The starting design was a nanobody (VHH) that lay against thioredoxin from Endozoicomonadaceae mainly through its CDR3 loop.

Target sequence: MSVIELNDYDHFKNIKSQSDWVLLDFWASWCGPCKMMLPILDKVSEAYIGTVTTIKANVDELQPLASEFNIRGVPTLILLHKGNMVDQLVGAHPEKAVHQWLSQHIF

Starting nanobody: QVQLQESGGGLVQPGGSLRLSCSASGSSFSRSDMGWYRQALGKQRELVANIDSNGIINYIDSVKGRFTISRDNAKNMVYLQMNSLKPEDTAVYFCNARVGAGPNYDLYFYYWGQGTQVTVSS

The predicted pose of the binder on its target:
Amino acid sequence: MSVIELNDYDHFKNIKSQSDWVLLDFWASWCGPCKMMLPILDKVSEAYIGTVTTIKANVDELQPLASEFNIRGVPTLILLHKGNMVDQLVGAHPEKAVHQWLSQHIF
Amino acid sequence: QVQLQESGGGLVQPGGSLRLSCSASGSSFSRSDMGWYRQALGKQRELVANIDSNGIINYIDSVKGRFTISRDNAKNMVYLQMNSLKPEDTAVYFCNARVGAGPNYDLYFYYWGQGTQVTVSS
């Protein structure tokens, strides 16, 4: 499993400083559609190994991080490039849509 | 949009009781899952008790038998009765609401109150 679960805000800062592309998934354990997205993110993360670092943040545990990105609903994907937000994808999406969305920015 | 307002926090001696209230405004309270979370100084926010829209209740182990969550859908209220309070219960307590959205409930919005301080002084 190549998706990294964030422990705290400092963990996020370290990953952000070490990675060009970061895919950040905001999720919650009570969120059914978030759980459906987890295997999709596993597959996306594997497809982009070496290019995109994929991380997930539980909104119940990391409220300051969710607030920084103005997250009001889950699941929400945030794409970062060199630490700057490039785009977001709100709600659960099929695997093909996530690949298409990423390809619009990376390639 | 849901707005949440907590009340009922305060200072209490160990073994004492407090009742927290959460008033909710918005059109979707009866369909919302409601919960109480707490955050002690320097700690991550943690679930304490949850009551879903069907009335199904869950507690964390450390509060079972001492805390009781309830809801009054007619008044748009959620309550947390806290008995046998211990110093480790000291925290800011937050009301939380979660509402499914989107055409296939593919998104959940979530809302927090501002929090109410509970201090159990030994």
């Amino acid at each position: 499993m190549s998706v990294i679960e964030l422990n705290d805000y400092d963990h996020f800062k370290n990953i952000k400083s070490q990675s060009d592309w970061v895919l950040l998934d905001f999720w919650a354990s009570w969120c059914g559609p978030c759980k459906m997205m987890l295997p999709i993110l596993d597959k996306v993360s594997e497809a982009y190994i070496g290019t995109v670092t994929t991380i997930k943040a539980n909104v119940d545990e990391l409220q300051p991080l969710a607030s920084e990105f103005n997250i009001r609903g889950v699941p929400t994907l945030i794409l970062l490039h060199k630490g700057n937000m490039v785009d977001q994808l709100v709600g659960a999406h099929p695997e093909k849509a996530v690949h298409q969305w990423l390809s619009q920015h990376i390639f | 949009q849901v707005q949440l307002q907590e009340s009922g926090g305060g200072l209490v001696q160990p073994g004492g009781s407090l009742r927290l209230s959460c008033s909710a405004s918005g059109s979707s309270f009866s369909r919302s899952d409601m919960g109480w979370y707490r955050q002690a100084l320097g700690k991550q926010r943690e679930l304490v008790a949850n009551i879903d829209s069907n009335g199904i209740i869950n507690y964390i182990d450390s509060v079972k038998g001492r805390f009781t969550i309830s809801r009054d859908n007619a008044k748009n209220m959620v309550y947390l009765q806290m008995n046998s309070l211990k110093p480790e219960d000291t925290a800011v307590y937050f009301c939380n609401a979660r509402v499914g959205a989107g055409p296939n409930y593919d998104l959940y919005f979530y809302y927090w109150g501002q929090g109410t301080q509970v201090t159990v002084s030994s």

Every structure and outcome here reflects a computed view of the interface, not a laboratory measurement. Residues are numbered sequentially along each chain, not by an antibody scheme.

In CDR3, Asp106, Tyr108 and Tyr110 formed backbone-to-backbone hydrogen bonds with the target's Ala92, Val74 and Arg72, respectively. The binder's Arg98, Tyr108 and Tyr110 gathered around target Trp30, while its Leu107 covered target Gly73, Val74, Val90 and Gly91. From the framework, Tyr37, Gln44 and Arg45 met the target's Asp60, Glu61 and Gln63. Each candidate was made from, and compared with, the best design so far, called the parent sequence.

## Candidate 1

V99I/L107F/Y108W/F109Y was predicted to boost binding and became the parent sequence. The substituted positions kept their partners: Phe107 covered the same target patch as leucine, Trp108 lay against target Trp30 and Pro33, and Tyr109 against target Arg72. Binder position 99 still made no lasting contact, while framework Trp112 newly reached target Asp60. The larger rings at 107 and 108 may have covered these nonpolar surfaces better, but no substitution was tested alone.

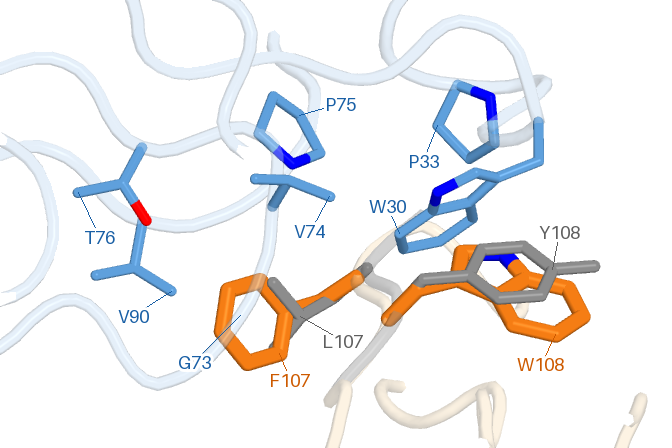
L107F/Y108W near target Trp30, Pro33, Val74 and Val90, with old side chains gray, new ones orange and target residues blue. Dashes in these pictures mark polar contacts in a single prediction; the text counts only contacts that most of the models share.

## Candidate 2

With D106M/F107M/W108Y/Y110L, the modelled interaction got weaker. Binder Leu110 kept the backbone bond and touched target Trp30, but gave up the tyrosine's packing against target Val59, Ile71, Arg72 and Gly73. Binder Met107 lost target Val74 and Gly91. New packing by Met106 against the target's Met36 and Ala92 apparently could not make up for the missing rings.

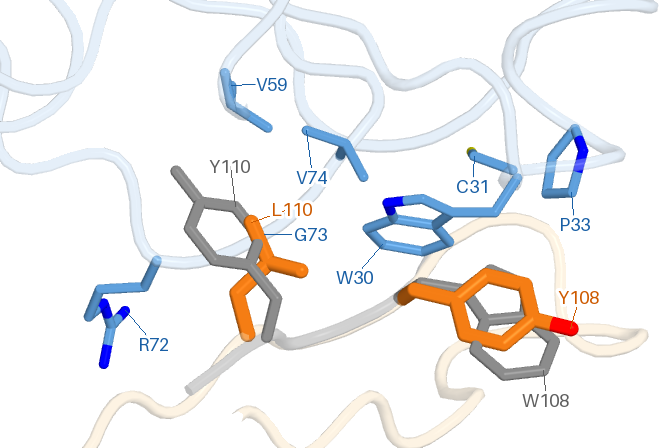
Y110L/W108Y beside target Trp30, Pro33, Val59 and Arg72.

## Candidate 3

Y105P/F107W/Y109F was predicted to diminish binding sharply. The nanobody adopted a different pose, with its Trp107 against target Ala92, His93 and Pro94, and its Phe109 taking over target Val74, Val90 and Gly91. Binder Pro105 had no steady partner. Tryptophan may have been too bulky for the original site, or proline may have redirected the loop.

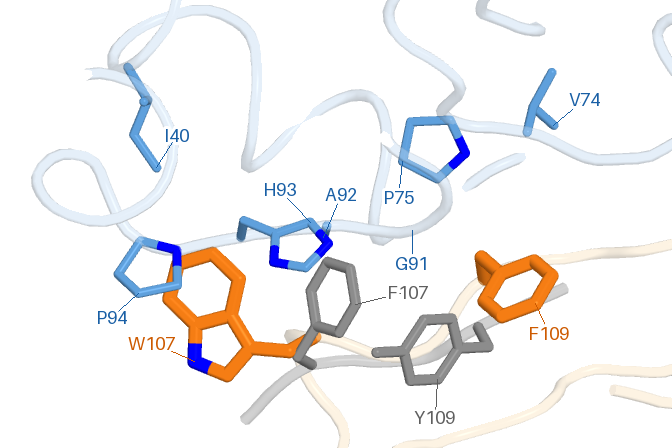
F107W/Y109F near target Val74, Gly91, His93 and Pro94, with the old binder laid onto the new pose.

## Candidate 4

Y105W/F107L weakened the modelled interaction. Binder Trp105 only grazed target Pro33, as tyrosine had, and Leu107 reached the same target residues as phenylalanine. The binder's Tyr110 even gained a hydrogen bond to the backbone of target Ile71. The contacts did not explain the decline, though leucine may have filled its site less fully.

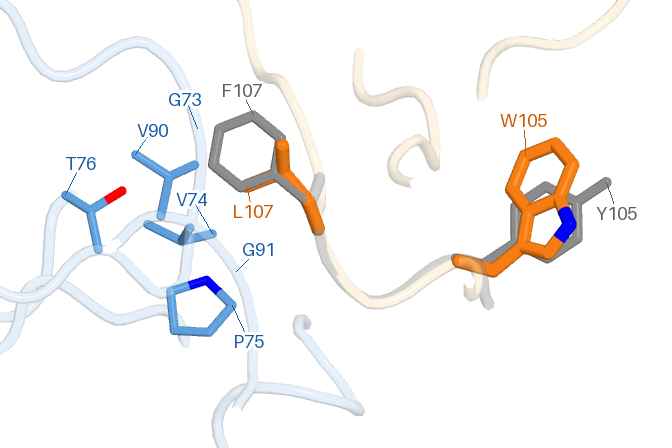
F107L/Y105W with target Gly73, Val74, Pro75 and Val90.

## Candidate 5

Predicted binding fell steeply with R98I/D106E/Y109F/Y110I. The nanobody could not be placed reliably, so its new contacts were unknown. In the parent sequence, Arg98 and Tyr110 had both leaned on target Trp30, and replacing them with shorter, branched isoleucines may have removed that support.

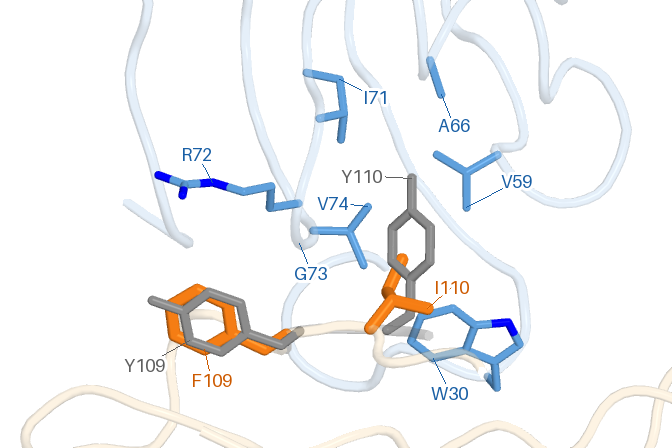
Y110I/Y109F with target Trp30, Val59, Ile71 and Arg72.

## Candidate 6

D106S/F107M/W108M/Y110L was predicted to diminish binding. The loop's backbone bonds survived, but binder Leu110 packed only against target Trp30, and Met107 lost target Val74. Although binder Met108 added target Cys31, the framework's Tyr37, Gln44 and Arg45 lost their packing. Flexible aliphatic chains seemed poor replacements for this set of rings.

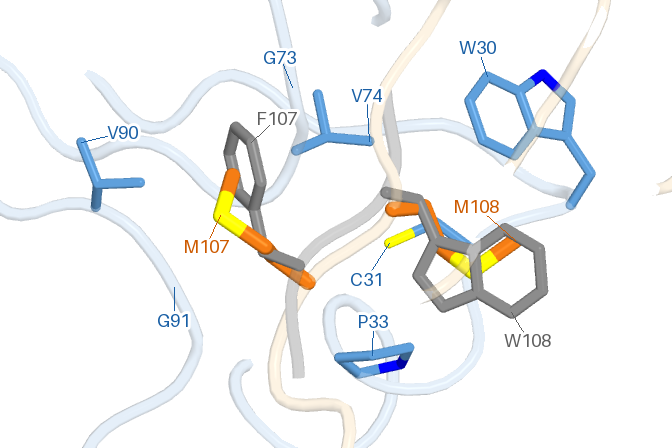
F107M/W108M near target Trp30, Cys31, Pro33 and Val90.

## Candidate 7

The modelled interaction got much weaker with R98K/D106E/F107Y/Y109L. Binder Lys98 still touched target Trp30, and Glu106 kept the bond to target Ala92. However, binder Tyr107 lost target Gly73 and Val74, and Leu109 only brushed target Arg72 and Gly73. The added hydroxyl at 107 may have suited the nonpolar patch poorly, and lysine lacks arginine's flat end group for lying against a ring.

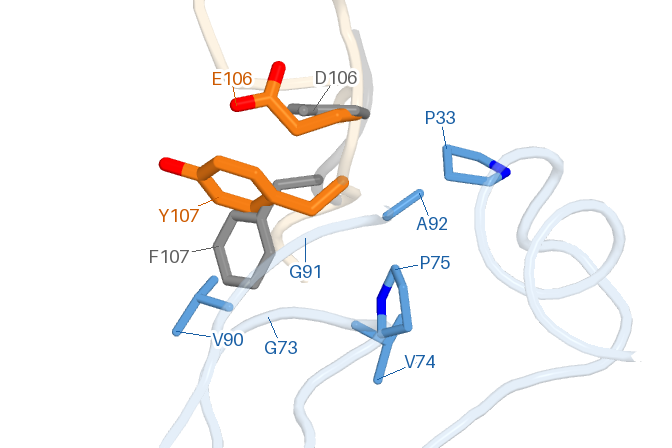
F107Y/D106E beside target Val74, Val90, Gly91 and Ala92.

## Candidate 8

D106G/F107L/Y109L left predicted binding essentially unchanged, and the parent sequence was retained. Binder Gly106 held the backbone bond to target Ala92, showing that this bond needed no side chain. Binder Leu107 kept phenylalanine's partners, while Leu109 loosened from target Arg72. Since F107L had accompanied a decline in candidate 4, glycine may have offset a cost here.

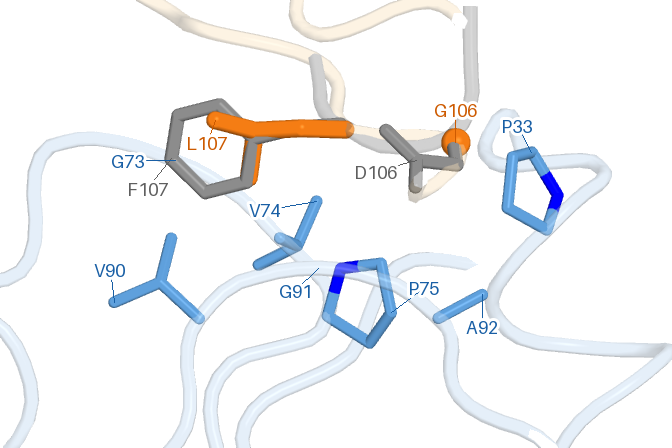
F107L/D106G near target Val74, Val90, Gly91 and Ala92.

## Candidate 9

With G100S/Y105S/D106G the modelled interaction got stronger, and all three substitutions were carried forward. Neither new serine made a lasting contact, and binder Gly106 kept its bond to target Ala92. Framework Gln44 gained a hydrogen bond to the backbone of target Asn7, while binder Tyr109 eased away from target Arg72. Glycine's backbone freedom may have helped the loop settle, though the serines could also have contributed.

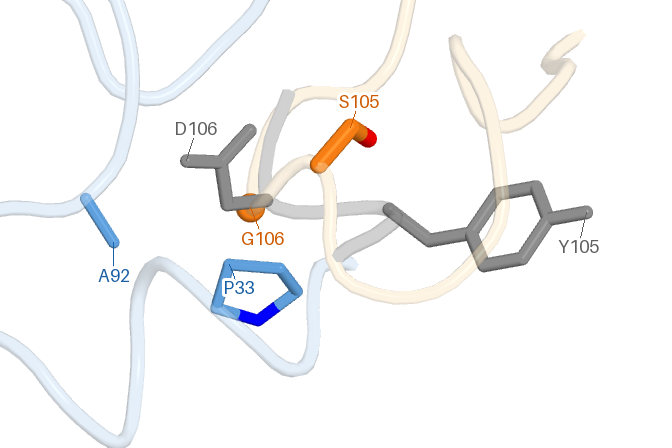
D106G/Y105S with target Pro33 and Ala92.

## Candidate 10

S32M/N54G was predicted to boost binding, giving a new parent sequence. These binder positions, in CDR1 and CDR2 respectively, had no steady contact with the target before or after. The contacts therefore offered no explanation, and an indirect effect on loop shape was only a possibility.

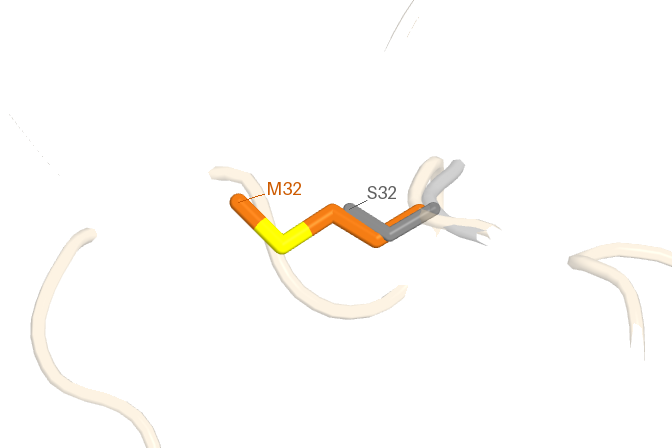
S32M, with no target residue close enough to be drawn.

## Candidate 11

G106A/F107V/Y109I/Y110P greatly diminished predicted binding. No dependable pose emerged. The parent's Phe107 had by now extended to target Pro75, and valine offered much less surface. Proline at binder position 110 removed both the aromatic ring and the backbone NH, which could have disrupted pairing with target Arg72.

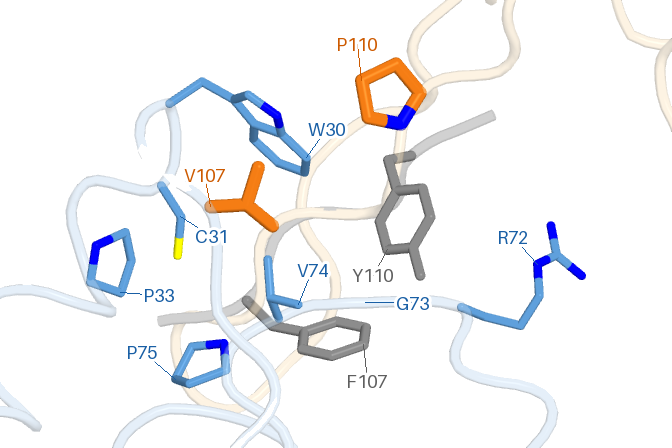
F107V/Y110P with target Trp30, Arg72, Val74 and Pro75.

## Candidate 12

G106N/F107N/Y110M made the modelled interaction far weaker. The nanobody's placement was uncertain. A polar asparagine was probably a poor match for target Val74, Pro75 and Val90, which binder Phe107 had covered, and methionine may not have spanned the broad site that held binder Tyr110.

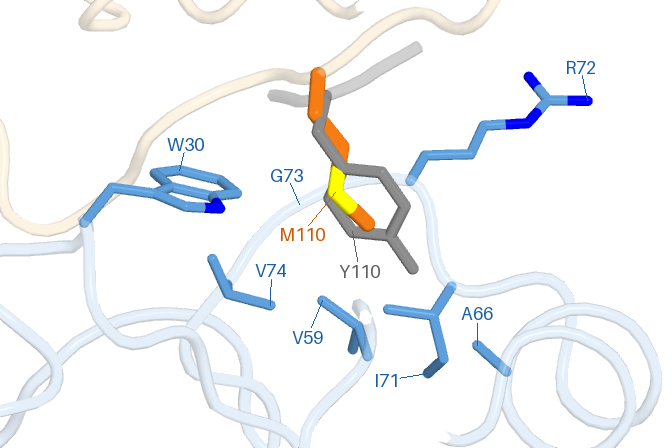
Y110M beside target Trp30, Val59, Ile71 and Arg72.

## Candidate 13

A large drop in predicted binding followed R98T/G106A/Y109N. The complex had no reliable arrangement, even though the binder's rings at 107, 108 and 110 remained. Losing binder Arg98 from target Trp30 was a plausible cause, as binder Tyr109 had only skimmed the target, but the other two substitutions could not be ruled out.

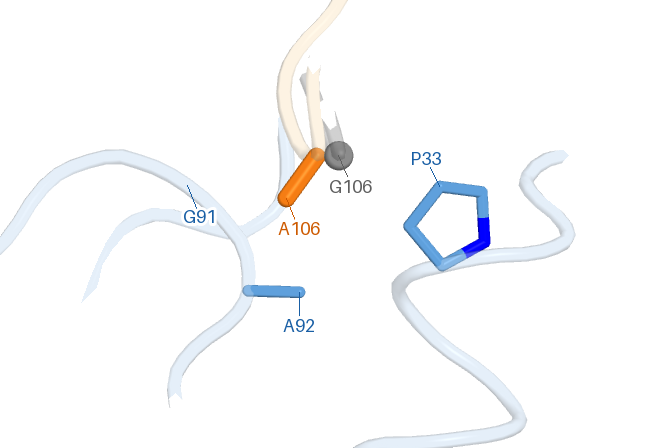
G106A near target Pro33, Gly91 and Ala92, with the variant laid onto the earlier design's pose.

## Candidate 14

R98Q/Y110G was predicted to diminish binding severely. No trustworthy pose was found. Both original side chains had rested against target Trp30, and glycine left nothing to fill the space toward target Val59 and Ile71, so the pair probably undermined the same part of the interface.

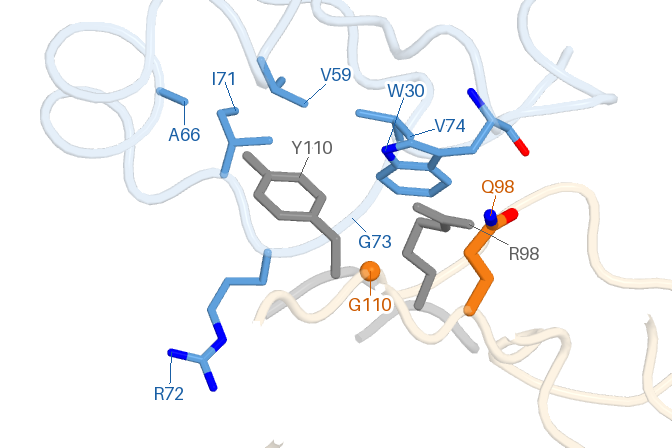
Y110G/R98Q with target Trp30, Val59, Ile71 and Val74.

## Candidate 15

The modelled interaction got weaker under G106D/F107L/W108Y, which restored the starting residues at those positions. The backbone bonds held and binder Tyr108 kept target Trp30 and Pro33, but binder Leu107 fell short of target Pro75. Together with candidates 1 and 9, this suggested an advantage for larger rings next to a flexible glycine, without separating their contributions.

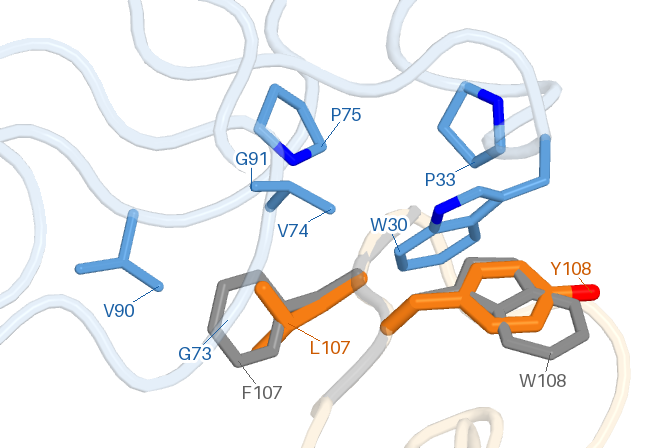
F107L/W108Y near target Trp30, Pro33, Pro75 and Val90.

## Candidate 16

R98M/Y110L cut predicted binding heavily. Binder Met98 still touched target Trp30, but Leu110 packed only against target Val59 and Val74, while keeping its backbone bond. The binder's Trp108 also lost target Trp30 and gained Cys31, and its Phe107 lost target Pro75. The cluster around the target's tryptophan appeared to have come apart.

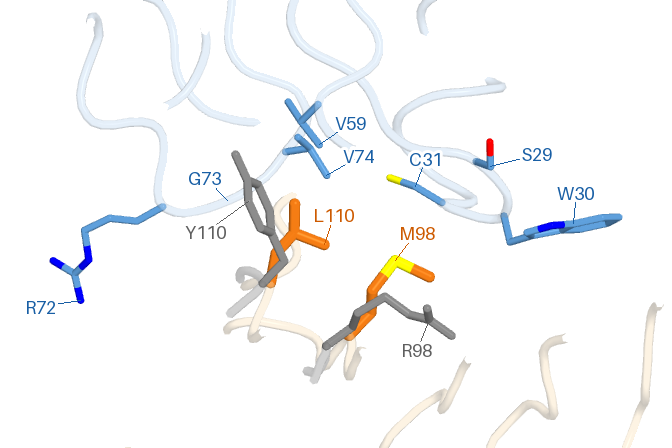
Y110L/R98M beside target Trp30, Cys31, Val59 and Val74.

## Candidate 17

With M32A/R98E/F107L/Y109I, the modelled interaction became far weaker. The contacts changed too little to explain so large a fall: binder Glu98 still met target Trp30, Leu107 lost only target Pro75, and binder positions 32 and 109 still made little or no contact. Charge reversal at 98 was a reasonable suspect, given how other candidates without the arginine had fared.

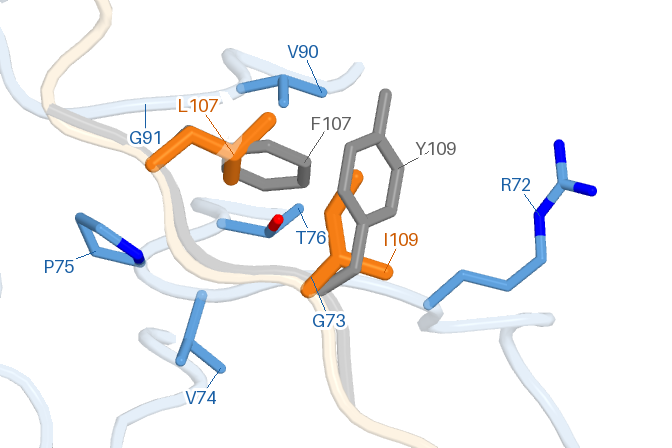
F107L/Y109I with target Arg72, Val74, Pro75 and Val90.

## The resulting design and what the predictions favored

Candidate 10 was the best overall, with far stronger predicted binding than the start and a confidently modelled interface. It carried S32M/N54G/V99I/G100S/Y105S/D106G/L107F/Y108W/F109Y, accumulated from candidates 1, 9 and 10.

Final nanobody: QVQLQESGGGLVQPGGSLRLSCSASGSSFSRMDMGWYRQALGKQRELVANIDSGGIINYIDSVKGRFTISRDNAKNMVYLQMNSLKPEDTAVYFCNARISAGPNSGFWYYYWGQGTQVTVSS

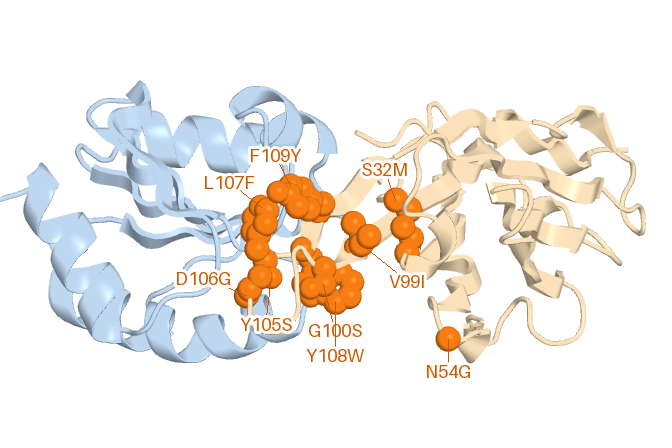
The whole final complex, with the target pale blue, the binder pale orange and side chains that differ from the start as orange spheres.

The predictions favored a CDR3 whose backbone paired with target Ala92, Val74 and Arg72 and whose aromatic side chains covered the surrounding surface. On the binder, that meant Phe107 over the target's Val74, Pro75 and Val90, Trp108 against target Trp30 and Pro33, and Tyr110 between target Trp30, Val59 and Ile71 to Val74. They also favored keeping binder Arg98 beside target Trp30, since every candidate that replaced it fared far worse, even with lysine. Glycine appeared to suit binder position 106, while 105 and 109 contributed little direct contact. Framework Tyr37, Gln44, Arg45 and Trp112 met the target's Asn7, Asp60, Glu61 and Gln63 as a group, but were never varied.

The predictions disfavored nonaromatic residues at binder position 110, polar or oversized ones at 107, and smaller ones at 108. Leucine at 107 at best broke even, and both candidates that added a proline to CDR3 fared badly. Because substitutions always came in groups, each of these preferences is an inference. Across the candidates, intact backbone bonds were not enough to preserve predicted binding, which was strongest when the arginine and the rings at 107, 108 and 110 stayed together.